Scientist: The target is a thioredoxin domain-containing protein from Candidatus Methanosuratincola.

Target sequence: MGIGSGSAPKDLDDHSFEGFIKGARYAAVLFWSGSCMPCRMVSLIFNELQSLRPGISFGKVNVGASGVGARLGVMSVPTILLFRDGRRVARVVGVKPIQVLLEIFDNYFSASPKEDIYADSGQSDLM

Starting minibinder: RLPLRYSKRFIRDMAEFLYENFKRMPRSERRRAMRAFLRSVGFDEPEFIEAQERAFREVEREFD

Predicted complex (target, then binder):
């Protein structure tokens, strides 16, 4: 059994999405589809990230079964949206290595107040 | 030395995923294809790739 339950991030749908992001100070949501090989890879990465950052709530949305992604402007999968106190603060398109994701998470979810902080660590931020 | 930022479960789960995706090609070609794939999606750290290759061989021994 893996640390962080190993059962993966919470599956979200049209009914549970808003409550999920508003009920968590830090949330990361993966948008995925069933025929997307890179998406399955990111899902495995999310399991690992849960154990490395237990203070972040991890969820996932199947874009084939939910309109949430379209409403939020998600144009491709995999895409990760980051939410702080219910507000979107970042978008990560495509597969990224765990170390890159940790740096992104640490930047946008810093325990220090960084509301006026530089928007990304790599300057290819699409938010 | 084992990359400390990756759990053994993650390394193994990824290896099983990769095996399911590469098992239909000849065994002699799988590792090169896996390395190329990992690099193409941004997983190009040498220590990670070496750990993945070891885990991939373990999966092959069990399921091939």
């Amino acid at each position: 059994m893996g640390i962080g339950s190993g059962s993966a991030p919470k599956d979200l749908d049209d009914h549970s999405f808003e409550g999920f992001i508003k009920g968590a100070r830090y949330a990361a949501v993966l948008f995925w589809s069933g025929s997307c090989m890179p998406c399955r890879m990111v899902s495995l990465i999310f399991n690992e990230l849960q154990s490395l950052r237990p203070g972040i709530s991890f969820g996932k949305v199947n874009v084939g079964a939910s309109g949430v992604g379209a409403r939020l402007g998600v144009m491709s999968v995999p895409t990760i949206l980051l939410f702080r106190d219910g507000r979107r603060v970042a978008r990560v398109v495509g597969v990224k290595p765990i170390q890159v994701l940790l740096e992104i998470f640490d930047n946008y979810f810093s325990a220090s107040p960084k509301e006026d902080i530089y928007a990304d660590s790599g300057q290819s931020d699409l938010m | 030395r084992l990359p400390l930022r990756y759990s053994k479960r993650f390394i193994r789960d990824m290896a099983e995923f990769l095996y399911e995706n590469f098992k239909r090609m000849p065994r002699s070609e799988r590792r090169r294809a896996m390395r190329a794939f990992l690099r193409s999606v941004g997983f190009d750290e040498p220590e990670f790739i070496e750990a993945q290759e070891r885990a991939f061989r373990e999966v092959e021994r069990e399921f091939d």

Colleague: All the structures and binding effects here come from computation, not measurement.

Scientist: What's the verdict on Y6V+E20D?

Colleague: Favourable: predicted binding improves. In the binder's opening loop, Y6 lay against target I98, whereas the smaller valine meets target E48. In helix 1, E20 had no steady partner, but the shorter aspartate forms a salt bridge with target R40. Either could explain the gain, and both enter the current lead.

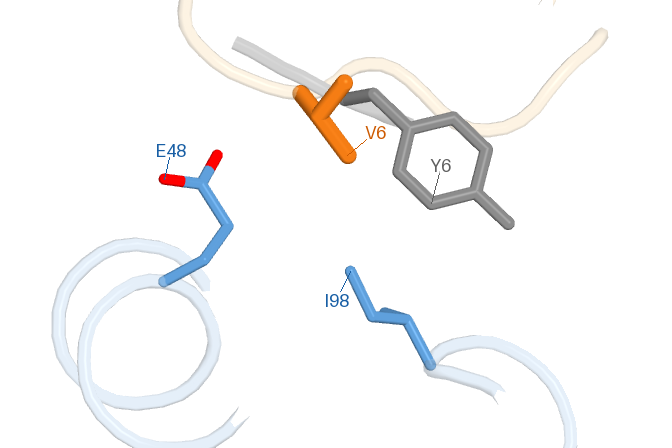
Y6V beside target E48 and I98, with the old side chain gray, the new one orange and target residues blue. Dashes in these pictures mark polar contacts in a single prediction; the text counts only contacts that most of the models share.

Scientist: Is D13Q+M14W expected to keep, gain or lose binding against that lead?

Colleague: Likely to lose a great deal, with no reliable bound arrangement. In helix 1, D13 only grazed target L44, while M14 nestled against target M41 and L44. Tryptophan may be too bulky there, though the mutations aren't tested separately.

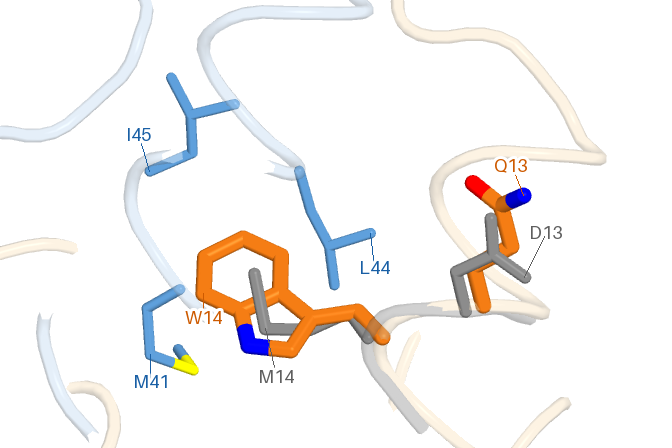
M14W and D13Q with target M41, L44 and I45.

Scientist: What's your best estimate of whether F17D strengthens, weakens or preserves binding?

Colleague: Weakens it sharply, by this estimate, and the binder can't be placed with confidence. F17, in helix 1, covered target M37, R40, M41 and L44. A small, charged aspartate is probably a poor substitute on that mostly greasy patch.

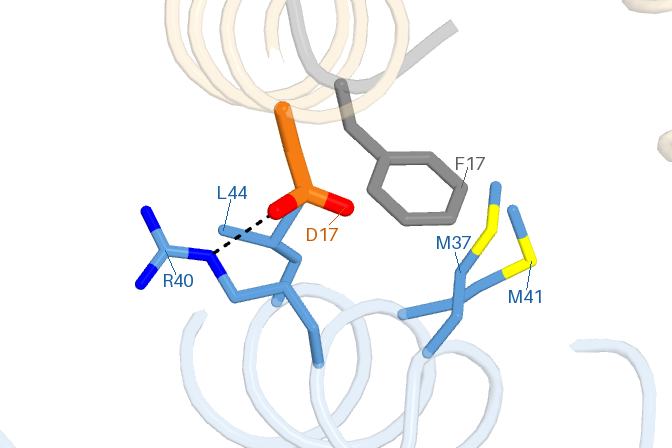
F17D with target M37, R40, M41 and L44.

Scientist: Does the F43R mutant bind more tightly or more loosely than the current lead?

Colleague: Far more loosely, the prediction says, with no dependable binding position. F43, in the loop after helix 2, started out against target M41, I45 and P97. Those nonpolar neighbours presumably offer nothing to offset arginine's charge.

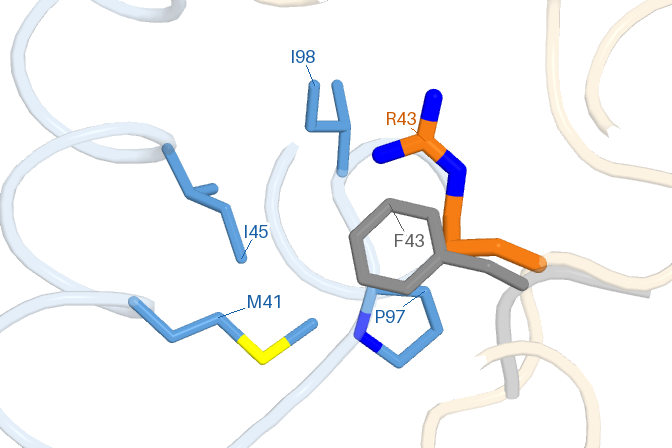
F43R laid onto the earlier design's pose, with target M41, I45, P97 and I98.

Scientist: With F37L, would you call the binder stronger or weaker?

Colleague: Stronger, as modelled, so it's carried forward. This helix 2 position touches target M41 with either side chain, while binder V6 loses touch with target E48. Leucine may fit more comfortably than the ring, but the contacts don't explain the gain.

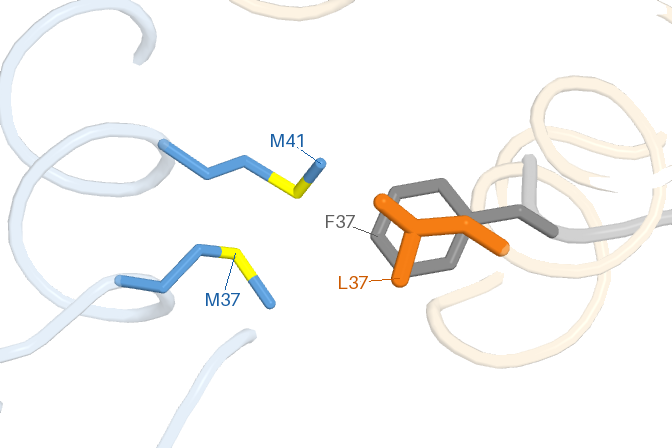
F37L with target M37 and M41.

Scientist: Is F10M+L37D likely to be harmful to binding?

Colleague: Yes, likely very harmful, and no convincing complex emerges. F10, in helix 1, spanned target L44, I45, E48 and I98, and L37 rested on target M41. Losing the broad ring or putting a charge beside that methionine could each be responsible.

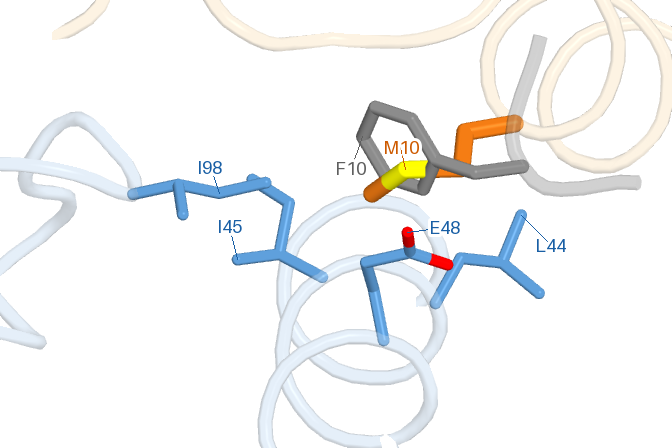
F10M with target L44, I45, E48 and I98.

Scientist: What's the verdict on R1N?

Colleague: Neutral, with predicted binding about unchanged. Neither arginine nor asparagine at the binder's tip holds a steady target contact, so the lead keeps R1.

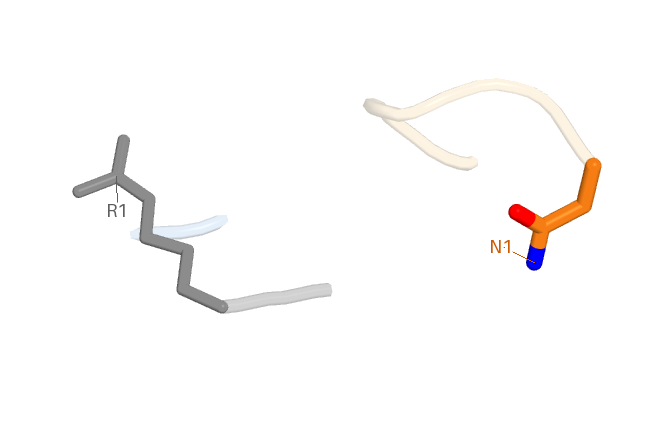
R1N, with the old binder laid onto the new pose and no target residue close enough to draw.

Scientist: Should F43M keep, gain or lose binding?

Colleague: It's predicted to gain, and becomes the current lead. Methionine keeps the contacts phenylalanine now has, with target I45 and P97, and binder V6 returns to target E48. Unlike arginine it's nonpolar, and its flexibility may let the loop settle better.

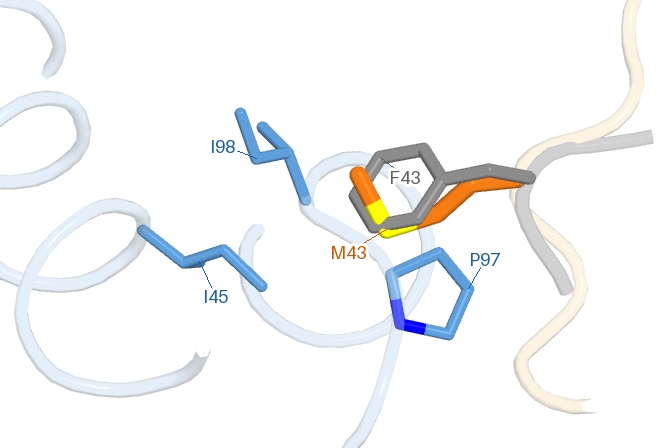
F43M with target I45, P97 and I98.

Scientist: On this lead, would you estimate that F17D strengthens, weakens or preserves binding?

Colleague: Weakens it greatly, by this estimate. Aspartate forms a salt bridge with target R40 and still touches target L44, but gives up the ring's contacts with target M37 and M41. The charge pair apparently can't repay the lost hydrophobic cover.

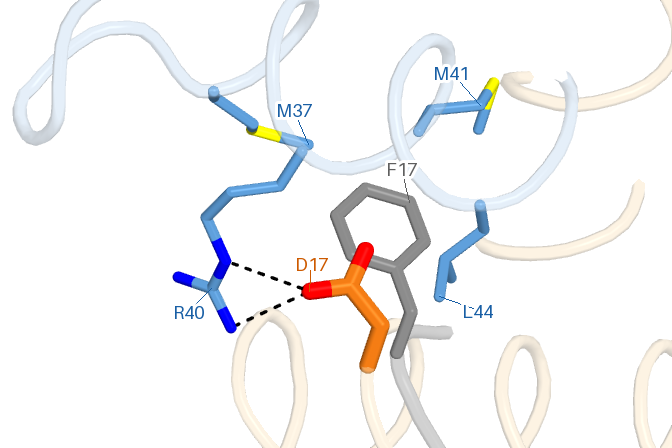
F17D among target M37, R40, M41 and L44.

Scientist: Does the P3I mutant bind more tightly or more loosely?

Colleague: Neither; it's predicted to bind about as well. Proline and isoleucine alike lack a lasting target contact from this spot in the opening loop, and P3 stays.

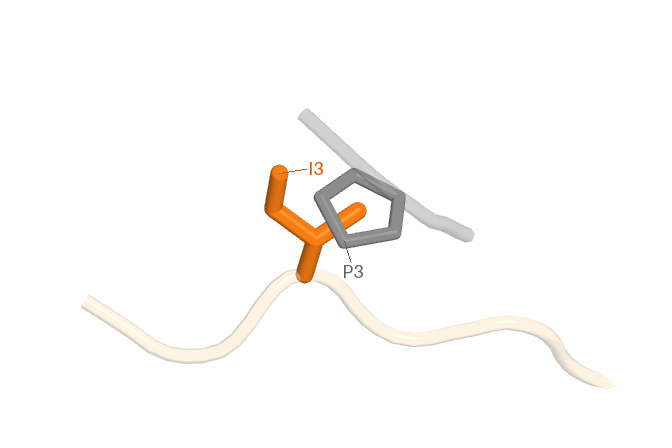
P3I, with the old binder laid onto the new pose and no target residue near enough to show.

Scientist: Would F17L make a stronger or weaker binder?

Colleague: Stronger, by prediction, and it joins the lead. Leucine reaches target M37, R40, M41 and L44 just as phenylalanine did, and binder N21 regains contact with target M37. I infer that the patch needs hydrophobic cover but no ring, and that less bulk may let helix 1 sit better.

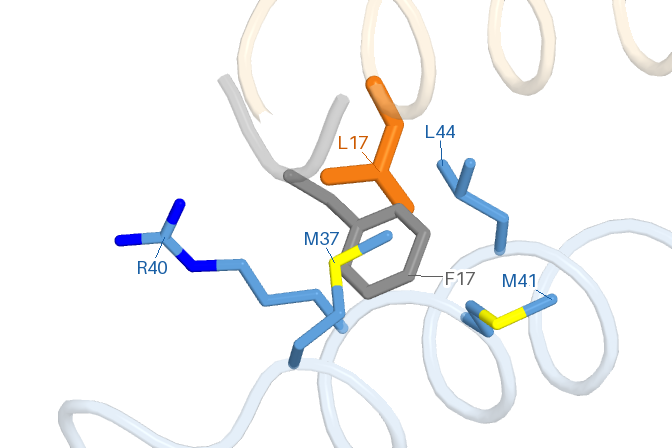
F17L with target M37, R40, M41 and L44.

Scientist: Is L17D+L37F likely to harm binding?

Colleague: Yes, the predicted harm is severe. D17 pairs with target R40 but abandons target M37, M41 and L44. Binder F37 adds target M37 to its M41 contact, while target I98 loses binder F10 and picks up binder L4. Each mutation goes against an earlier result, so both may contribute.

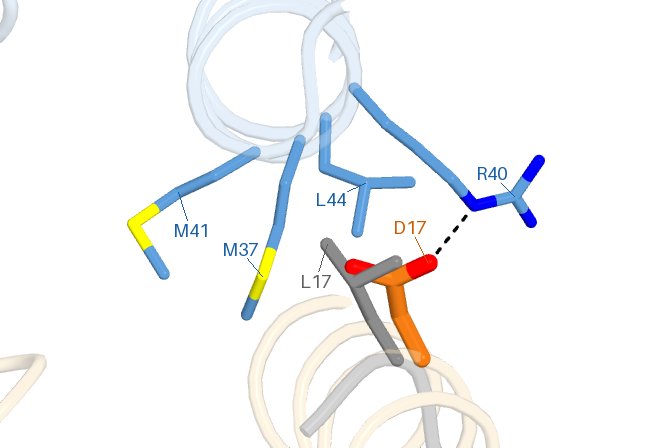
L17D with target M37, R40, M41 and L44.

Scientist: What's the verdict on F10L?

Colleague: Unfavourable, with weaker predicted binding. Leucine holds target L44 and E48 but no longer reaches I45 or I98. Binder L4 picks up target I98 and Q99, evidently without making up the difference. This site seems to need the ring's reach, so F10 stays.

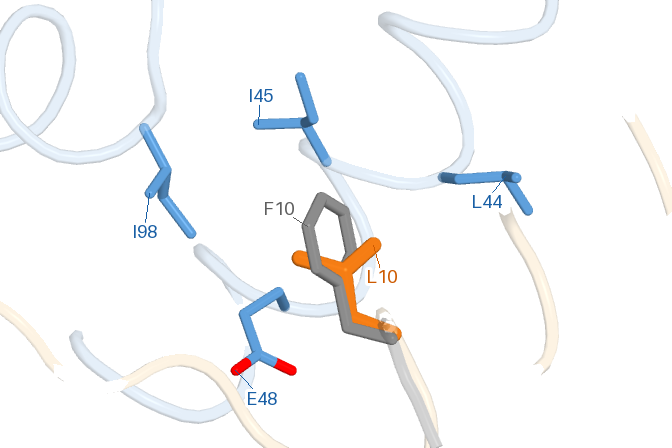
F10L with target L44, I45, E48 and I98.

Scientist: Is R1N expected to keep, gain or lose binding on the current lead?

Colleague: Likely to keep it. Again neither side chain engages the target steadily, so the charge seems dispensable. The lead is unchanged.

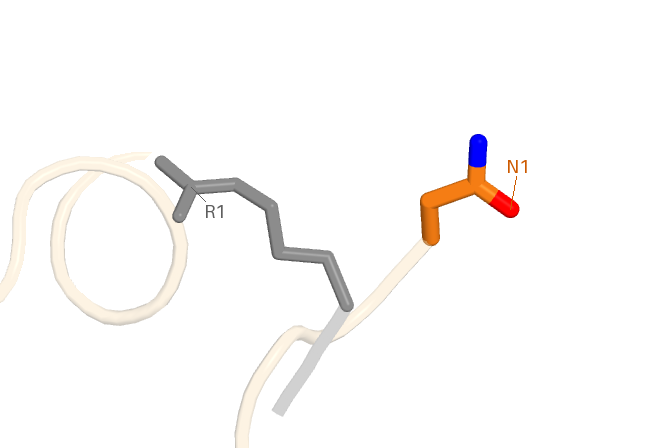
R1N, the old binder laid onto the new pose, with no target residue within drawing range.

Scientist: What's your best estimate for L4I: does it strengthen, weaken or preserve binding?

Colleague: Preserves it, by this estimate. L4 has no steady partner in the lead, while isoleucine touches target Q99. That contact from the opening loop appears to add little, and it isn't adopted.

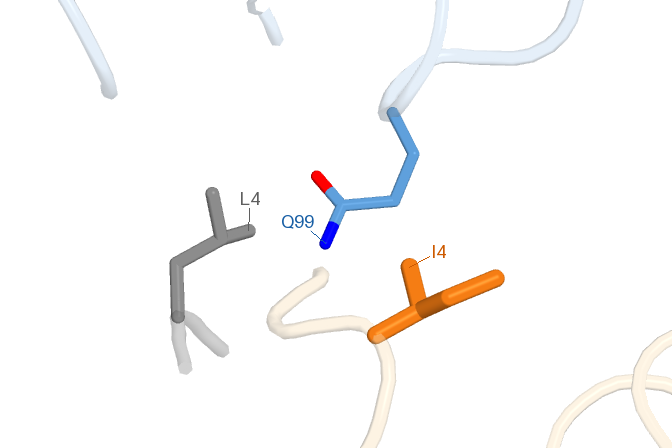
L4I with target Q99, the old binder laid onto the new pose.

Scientist: Does the R1P mutant bind more tightly or more loosely than the lead?

Colleague: Neither; computed binding is about the same. Rigid proline, like arginine, finds no stable target contact at the tip, so R1 remains.

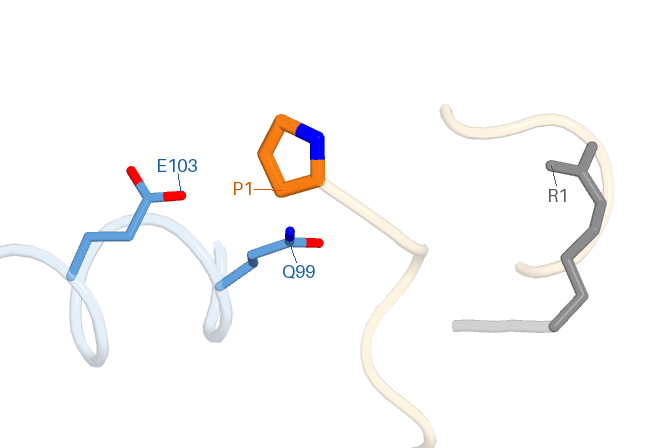
R1P with target Q99 and E103, the old binder laid onto the new pose.

Scientist: Would you call the R5Q mutant stronger or weaker?

Colleague: Neither; it's predicted to be comparable, and isn't taken up. Both side chains merely brush target E48 and L52 from the opening loop, suggesting that arginine's charge gains little from the nearby glutamate.

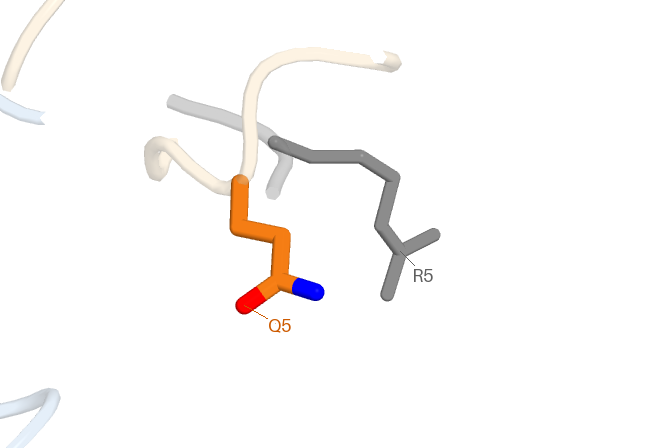
R5Q, with no target residue close enough to draw.

Scientist: Is L17F+L38T likely to be harmful?

Colleague: Yes, likely very harmful, and the binder shifts on the target. F17 keeps target M37, R40 and L44 but misses M41. In helix 2, L38 skimmed target M41, whereas threonine makes no steady contact. Binder D13, M14 and N21 lose target L44, M41 and M37 respectively, although binder L4 gains target I98 and Q99, and binder V41 gains target M41.

F17 served in earlier leads, so I suspect that threonine, polar and less suited to helices, unsettles helix 2. L38T isn't tested alone, though, and the lead stands.

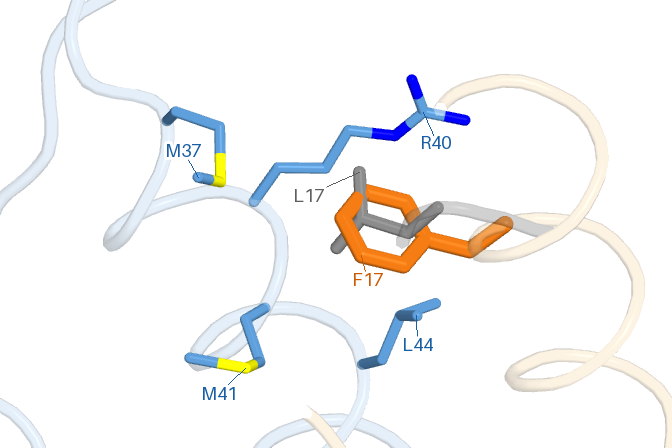
L17F with target M37, R40, M41 and L44.

Scientist: Which design is best overall?

Colleague: The one carrying Y6V+F17L+E20D+F37L+F43M, predicted to bind far better than the start, with a confidently modelled interface.

Its sequence: RLPLRVSKRFIRDMAELLYDNFKRMPRSERRRAMRALLRSVGMDEPEFIEAQERAFREVEREFD

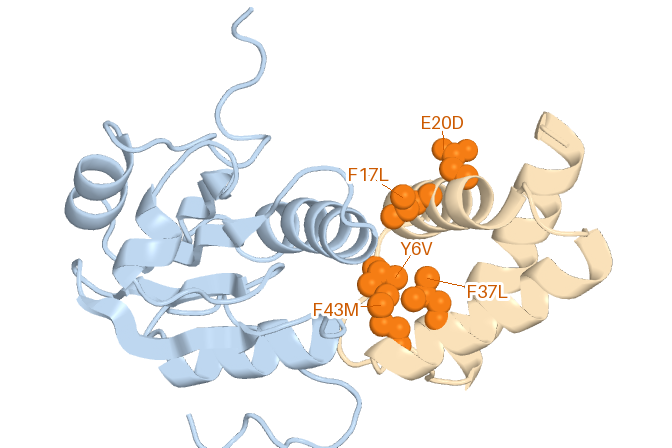
The final complex, target pale blue and binder pale orange, with side chains that differ from the start as orange spheres.

Scientist: So what does this target want from a binder?

Colleague: The predictions favour hydrophobic cover, sized to each site, along the target helix bearing M37, M41, L44 and I45 and over nearby V95, P97 and I98. On helix 1, that means phenylalanine at 10, leucine at 17 and the original methionine at 14. Beyond it, leucine at 37 suits target M41 and methionine at 43 suits target I45 and P97, both preferred to phenylalanine, while binder V41 covers target V95.

Binder S7 keeps its hydrogen bonds to target E48, though it's never varied. V6 and D20 arrive as a favourable pair, but neither's new contact persists in the final model. The substitutions tried at 1, 3, 4 and 5 matter little.

The predictions argue against shrinking F10 and against charge at 17 or 43, even when aspartate at 17 pairs with target R40. Tryptophan at 14, aspartate at 37 and threonine at 38 are also suspect, though each appears only alongside another mutation.